The target is a peroxiredoxin from Microbacterium.

Target sequence: MLSIGDVAPEFDLPDQHGRRLRLSDLRGTRTVLVFLPLAFSAVCAGELEQLSADERIFEAAGAEVVGVTVDSMFSLRAWADSVATSIRLLSDFWPHGAVSARYEAFDAARGRAQRVTVAIDGEGRVVTTFSTPADRARTTEMYVSALAEFDRSA

Starting binder: MPERAAELERLLREAMEAAGIDPEEFEYAVSDFEAYIEENGIDPEAADELYEEFLEALLEEVRNI

Computed backbone of the complex, before any changes:
């Protein structure tokens, strides 16, 4: 995983609506990048629902939550609609997993993202990272602990 | 191999319609591919083969929505 204090790798990816988001667009904002292995999987669906239900925690920390998968923007739109979430999901579809790999969050053997979370401050630096195995959802407590690190490094 | 790509585009638009996706949104996916080709300076003949690979991958994925 990336190290604390690293310059977070740049990206320029479409979201589920075809609107592009670059890391540089997020300067001045705290960002929580949530890499997710596969749209529609039970574990990922539960994680997306949890993030939507916990949106207030991120808002209180002044942080924007952004998901990243290797699925196409069309799969992500269908998935976001099925969960009824407004969380932005970025499509790292082509080249397959290229951004996920730069974030050290790509499983090349399976061709999908790993459950890696990267907290990035308003200056584009990594504040903390955490992960779980592919079969285990990240918990609200893990996100709360990561959000607290923003204030420690400020 | 323009003929292959045209066939894949037709199949993809049909799959998008079957999945309830406006076929006009296909252009957003294409612009992502085109940016990749330009950034890496890929020659036109290699780009045509990669485009077919892109369309095949996208078609398979949309059919599974």
């Amino acid at each position: 995983m990336l190290s604390i204090g690293d310059v977070a790798p740049e990206f320029d990816l479409p979201d589920q609506h075809g609107r592009r988001l670059r890391l540089s667009d997020l300067r001045g904002t705290r960002t929580v990048l949530v890499f997710l292995p596969l749209a529609f999987s039970a574990v990922c669906a539960g994680e997306l629902e949890q993030l939507s239900a916990d949106e207030r925690i991120f808002e209180a920390a002044g942080a924007e939550v952004v998901g990243v998968t290797v699925d196409s923007m069309f799969s992500l739109r269908a998935w976001a609609d099925s969960v009824a979430t407004s969380i932005r999901l970025l499509s790292d579809f082509w080249p397959h997993g290229a951004v996920s790999a730069r974030y050290e969050a790509f499983d090349a053997a399976r061709g999908r993202a790993q459950r890696v979370t990267v907290a990035i401050d308003g200056e584009g630096r990594v504040v903390t990272t955490f992960s779980t195995p592919a079969d285990r959802a990240r918990t609200t407590e893990m996100y709360v602990s990561a959000l607290a690190e923003f204030d420690r490094s400020a | 191999m323009p003929e292959r790509a045209a066939e894949l585009e037709r199949l993809l638009r049909e799959a998008m319609e079957a999945a309830g996706i406006d076929p006009e949104e296909f252009e957003y996916a294409v612009s992502d591919f085109e940016a990749y080709i330009e950034e890496n300076g890929i020659d036109p003949e290699a780009a045509d083969e990669l485009y077919e690979e892109f369309l095949e991958a996208l078609l398979e994925e949309v059919r599974n929505i």

All structures and binding outcomes here are computed predictions, not measurements.

The first step, Glu25→Asp + Asp32→Glu + Glu61→Tyr, yields a binder predicted to grip the target far less firmly than its parent, the starting design. The model cannot dock it with confidence. In the parent, binder Glu25 grazes target Phe74, Asp32 forms a salt bridge with target Arg20, and Glu61 hydrogen-bonds to target Ser72 and Ser75. A bulky tyrosine probably cannot reproduce those hydrogen bonds, though any of the three mutations could contribute.

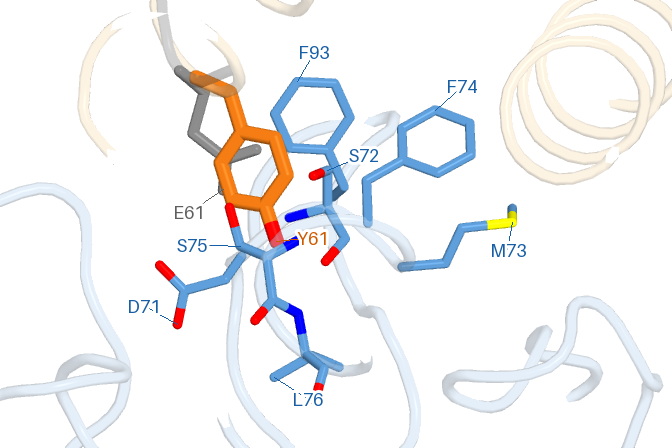
Glu61→Tyr, overlaid on the parent's pose near target Ser72, Ser75 and Phe93, with the old side chain gray, the new one orange and target residues blue. These views use one predicted model apiece and draw its polar contacts as dashes; the discussion ignores those that don't recur across predictions.

Phe54→Arg + Ala57→Gly + Glu61→Asp renders the binder much less sticky in the model, again with no reliable placement. All three sit on the binder's third helix. Arginine replaces a ring that lies against target Phe93 and Trp94, glycine tends to loosen a helix, and aspartate may be too short to reach the serines.

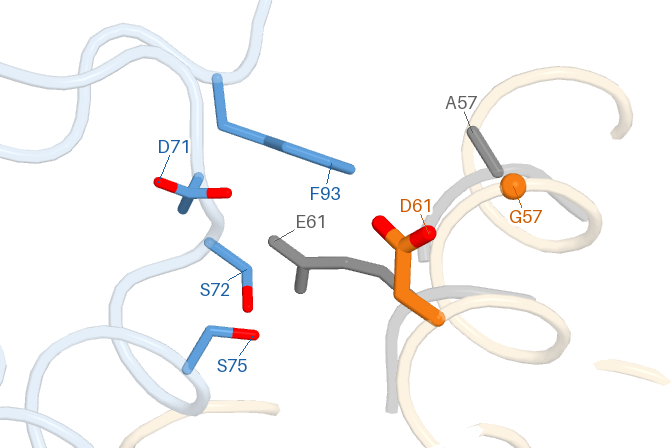
Glu61→Asp and Ala57→Gly, overlaid on the parent's pose near target Ser72, Ser75 and Phe93.

For Ile65→Ser, the computed verdict is strongly destabilizing for binding. The binder's last residue, Ile65, rests against target Phe74 and Ser75, and the serine variant has no convincing bound pose. A small polar side chain presumably leaves that phenylalanine poorly covered.

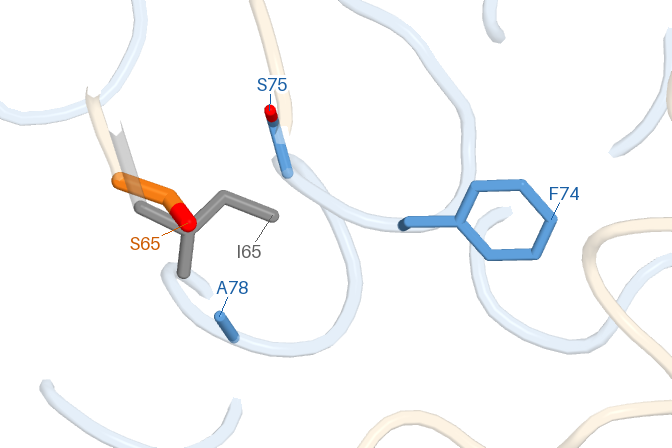
Ile65→Ser, overlaid on the parent's pose beside target Phe74, Ser75 and Ala78.

With Phe54→Asp + Ala57→Val, predicted binding deteriorates sharply, and the docking is uncertain. Aspartate puts a charge where the binder's ring met target Phe93 and Trp94, while valine, a poor helix former, replaces an alanine that only brushed Phe93. Both failed substitutions at 54 remove the ring, which suggests it matters, but neither comes alone.

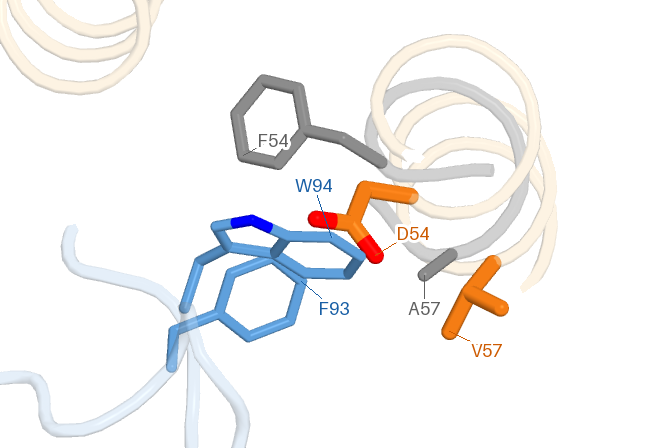
Phe54→Asp and Ala57→Val, overlaid on the parent's pose by target Phe93 and Trp94.

Asp32→Glu on its own is predicted to be favorable, and this variant becomes the parent. The longer side chain, on the second helix, keeps its contact with target Pro14 and reaches Met73, but gives up the salt bridge to Arg20. Meanwhile, binder Glu53 takes up contact with target Trp94 as binder Phe33 slips away. The extra reach may help, although these exchanges offer no clear explanation.

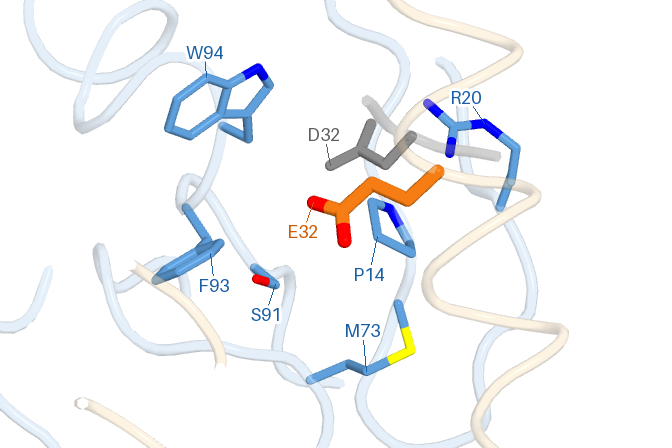
Asp32→Glu among target Pro14, Arg20 and Met73.

Modeling suggests that with Ile65→Leu the binder loses much of its affinity. Leucine still touches target Ser75 but no longer Phe74, and binder Glu61 shifts from target Phe93 toward the like-charged Asp71. In this background, moving a side-chain branch seems enough to unsettle the end of the binder.

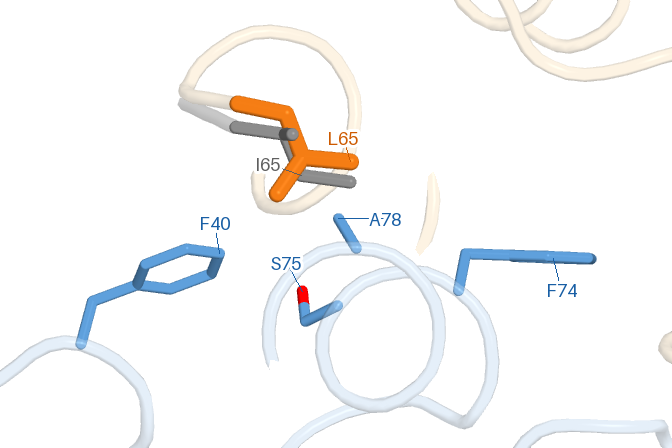
Ile65→Leu near target Phe40, Phe74 and Ser75.

Ala35→Val yields a binder expected to hold on about as firmly as the parent. Valine, on the second helix, leans against target Arg20, which alanine scarcely reached. The added contact brings no evident benefit, and the parent stays.

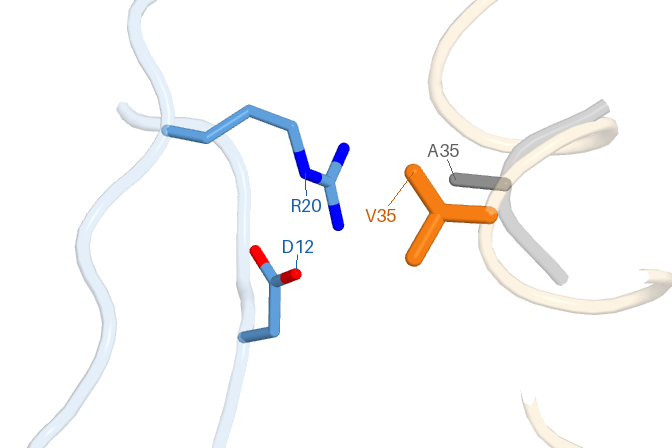
Ala35→Val beside target Asp12 and Arg20.

Glu25→Arg makes the modeled binder far less sticky, leaving no trustworthy pose. In the parent, Glu25 lies at the fringe of target Phe74 and Arg77. Reversing its charge would bring two arginines together, so repulsion is a plausible cause.

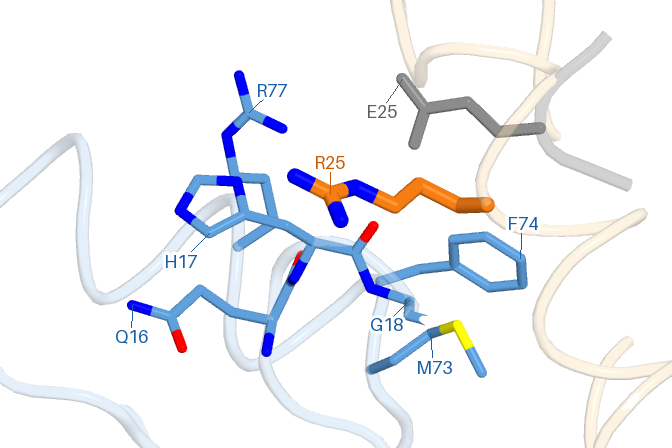
Glu25→Arg, overlaid on the parent's pose near target Phe74 and Arg77.

Phe54→Tyr + Ile65→Leu is computed to stabilize binding, and both mutations are carried forward. Tyrosine keeps the ring against target Phe93 and Trp94, and this time leucine touches both Phe74 and Ser75, as isoleucine did. Since Leu65 alone fares badly in the same parent, Tyr54 makes the difference here. It may seat the third helix a little differently, but the residues it touches are unchanged and do not reveal how.

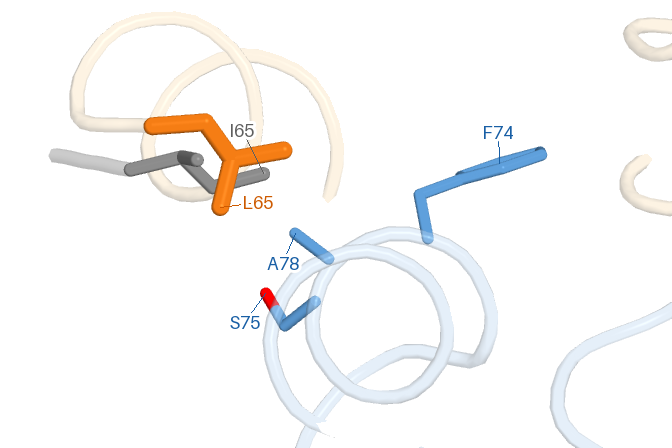
Ile65→Leu beside target Phe74, Ser75 and Ala78.

With Glu25→Asp + Ala35→Arg, modeled binding falls well below the new parent's. The parent's Glu25 now forms a salt bridge with target Arg77; aspartate keeps it and also contacts Phe74. Arg35 pairs with target Asp12 but crowds the like-charged Arg20, while binder Glu32 trades Met73 for a salt bridge to Arg20. These largely reasonable contacts do not account for so large a loss.

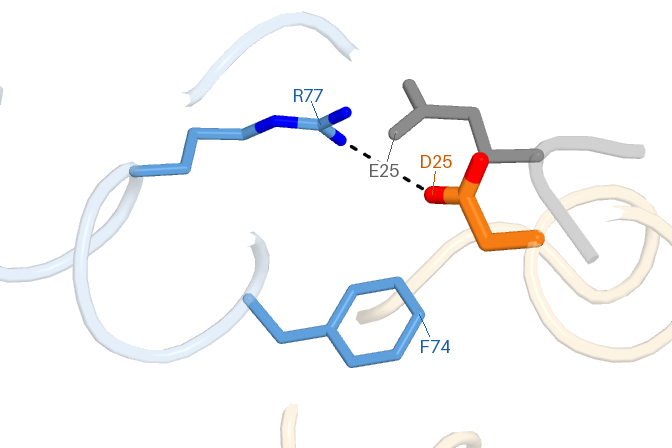
Glu25→Asp next to target Phe74 and Arg77.

Ala35→Arg alone is unfavorable in the prediction. Arginine again presses against target Arg20, now without the bridge to Asp12. Binder Glu32 pairs with Arg20, but binder Glu39 approaches the like-charged Asp12 and binder Tyr28 leaves target Gly18. Repulsion may contribute. The drop is smaller than in the previous step, which suggests that Asp25 adds a cost of its own there.

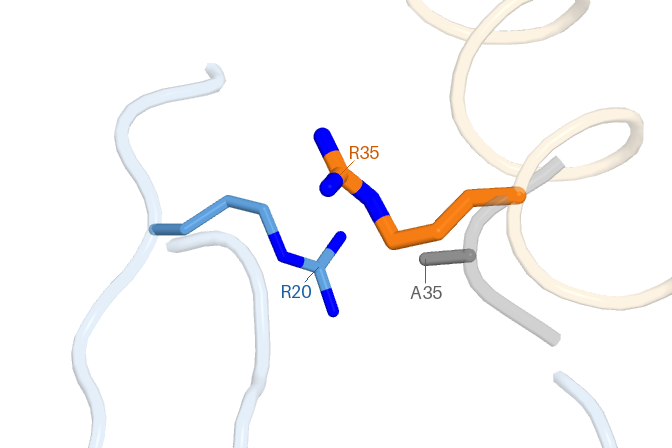
Ala35→Arg beside target Arg20.

The model suggests that Ala29→Val + Phe33→Leu costs the binder a great deal of affinity, and it finds no dependable pose. Both lie on the second helix, Ala29 against target Phe74 and Phe33 at the edge of Trp94. Valine may be too bulky for its spot, or the lost ring may have supported the binder's fold; this step cannot separate the two.

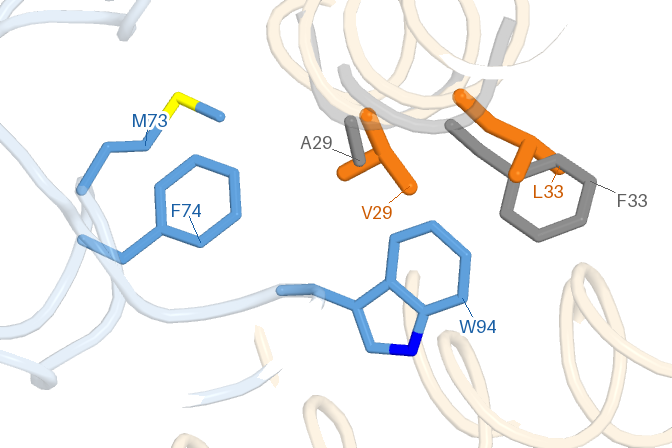
Ala29→Val and Phe33→Leu near target Met73, Phe74 and Trp94.

Tyr36→Glu gives a binder predicted to grip far more weakly, with no settled position on the target. Tyr36, on the second helix, lies against target Trp94 and Pro95. Aromatic rings pack well on both kinds of residue, and a flexible, charged glutamate is probably a poor substitute.

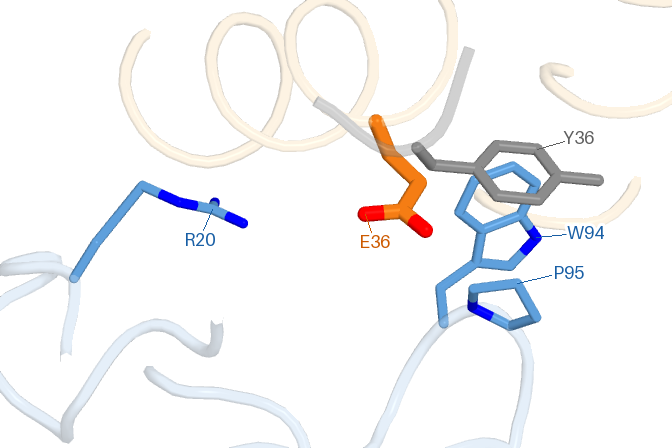
Tyr36→Glu near target Arg20, Trp94 and Pro95.

Glu25→Pro leaves the binder much less sticky by the model's reckoning, and its placement is again unresolved. Proline cannot form the salt bridge to target Arg77 and may distort the early part of the second helix. Charge is probably not the whole story at 25, since the aspartate variant keeps the bridge and still fares poorly.

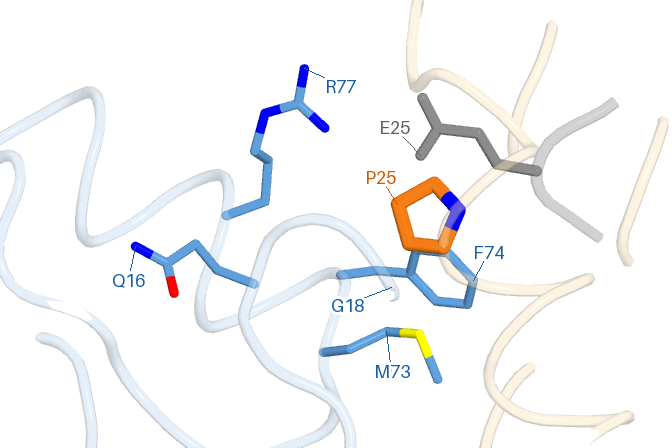
Glu25→Pro, overlaid on the parent's pose near target Phe74 and Arg77.

For Ala35→Arg + Leu50→Gln + Ala57→Arg, the prediction is stabilizing for binding, and all three pass into the new parent. On the third helix, Leu50 and Ala57 were barely in contact with the target. Gln50 now lies against target Trp94 and hydrogen-bonds to it, while Arg57 stretches along Phe93, Trp94 and His96 and hydrogen-bonds to the histidine. Arg35 bridges to target Asp12, though it remains close to Arg20. Binder Glu32 swaps Met73 for Arg20, and binder Tyr28 gains a hydrogen bond to the backbone of target Gly18. Because Arg35 alone is unfavorable, the gain seems to need Gln50, Arg57 or both.

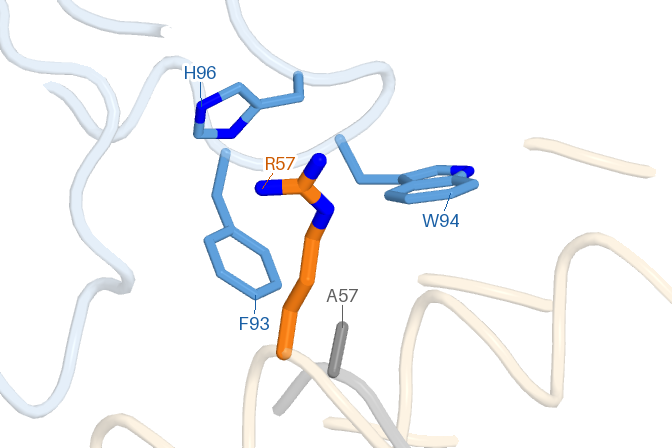
Ala57→Arg alongside target Phe93, Trp94 and His96.

With Ala29→Leu + Gln50→Leu + Arg57→His, computed binding worsens greatly, and the parent is kept. Leu50 touches target Trp94 without a hydrogen bond, and the shorter His57 reaches only Phe93, losing Trp94 and His96. Leu29 still meets target Phe74, but binder Met16 no longer does, perhaps displaced by the extra bulk. The result fits a role for the polar contacts and for a small residue at 29, without isolating either.

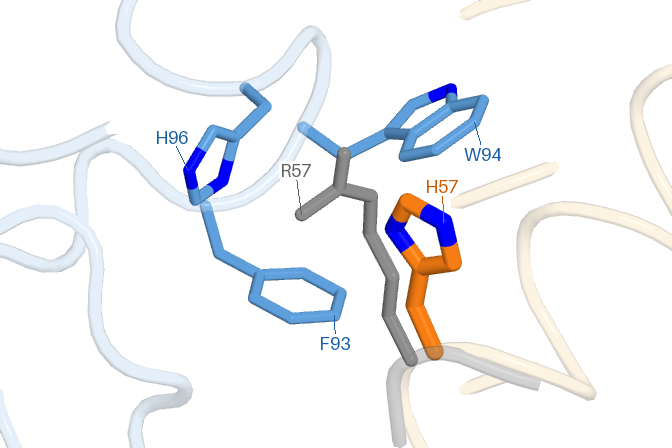
Arg57→His near target Phe93, Trp94 and His96.

The best design overall is therefore that parent, carrying Asp32→Glu + Ala35→Arg + Leu50→Gln + Phe54→Tyr + Ala57→Arg + Ile65→Leu. It is predicted to bind far better than the starting design, with a confidently modeled interface.

Final binder: MPERAAELERLLREAMEAAGIDPEEFEYAVSEFERYIEENGIDPEAADEQYEEYLERLLEEVRNL

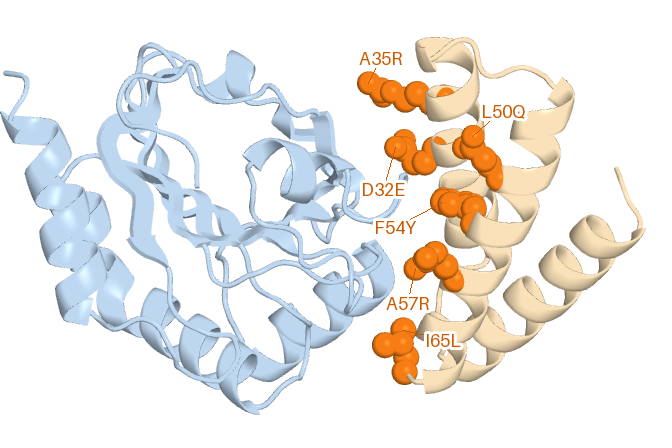
The whole final complex, with the target pale blue, the binder pale orange and the side chains that differ from the start as orange spheres.

The predictions favor a binder that covers two aromatic patches on this target. Target Phe74 takes nonpolar side chains from binder Met16, Ile21, Ala29, Leu58 and Leu65; position 29 seems best kept small, and leucine at 65 is favored only alongside Tyr54. The stretch from target Phe93 to His96 takes rings at binder 36 and 54, supported by Phe33, with long hydrogen-bonding side chains at its rim, here Gln50 and Arg57.

Around these patches, the model prefers glutamates: binder Glu25 toward target Arg77, Glu32 toward Arg20, and Glu61 toward Ser72 and Ser75, although the evidence at 61 comes only from combined mutations. Position 35 tolerates alanine or valine, while arginine there appears in a better design only together with Gln50 and Arg57. The predictions argue against replacing the interface rings with charged residues, putting serine at 65, and placing arginine or proline at 25.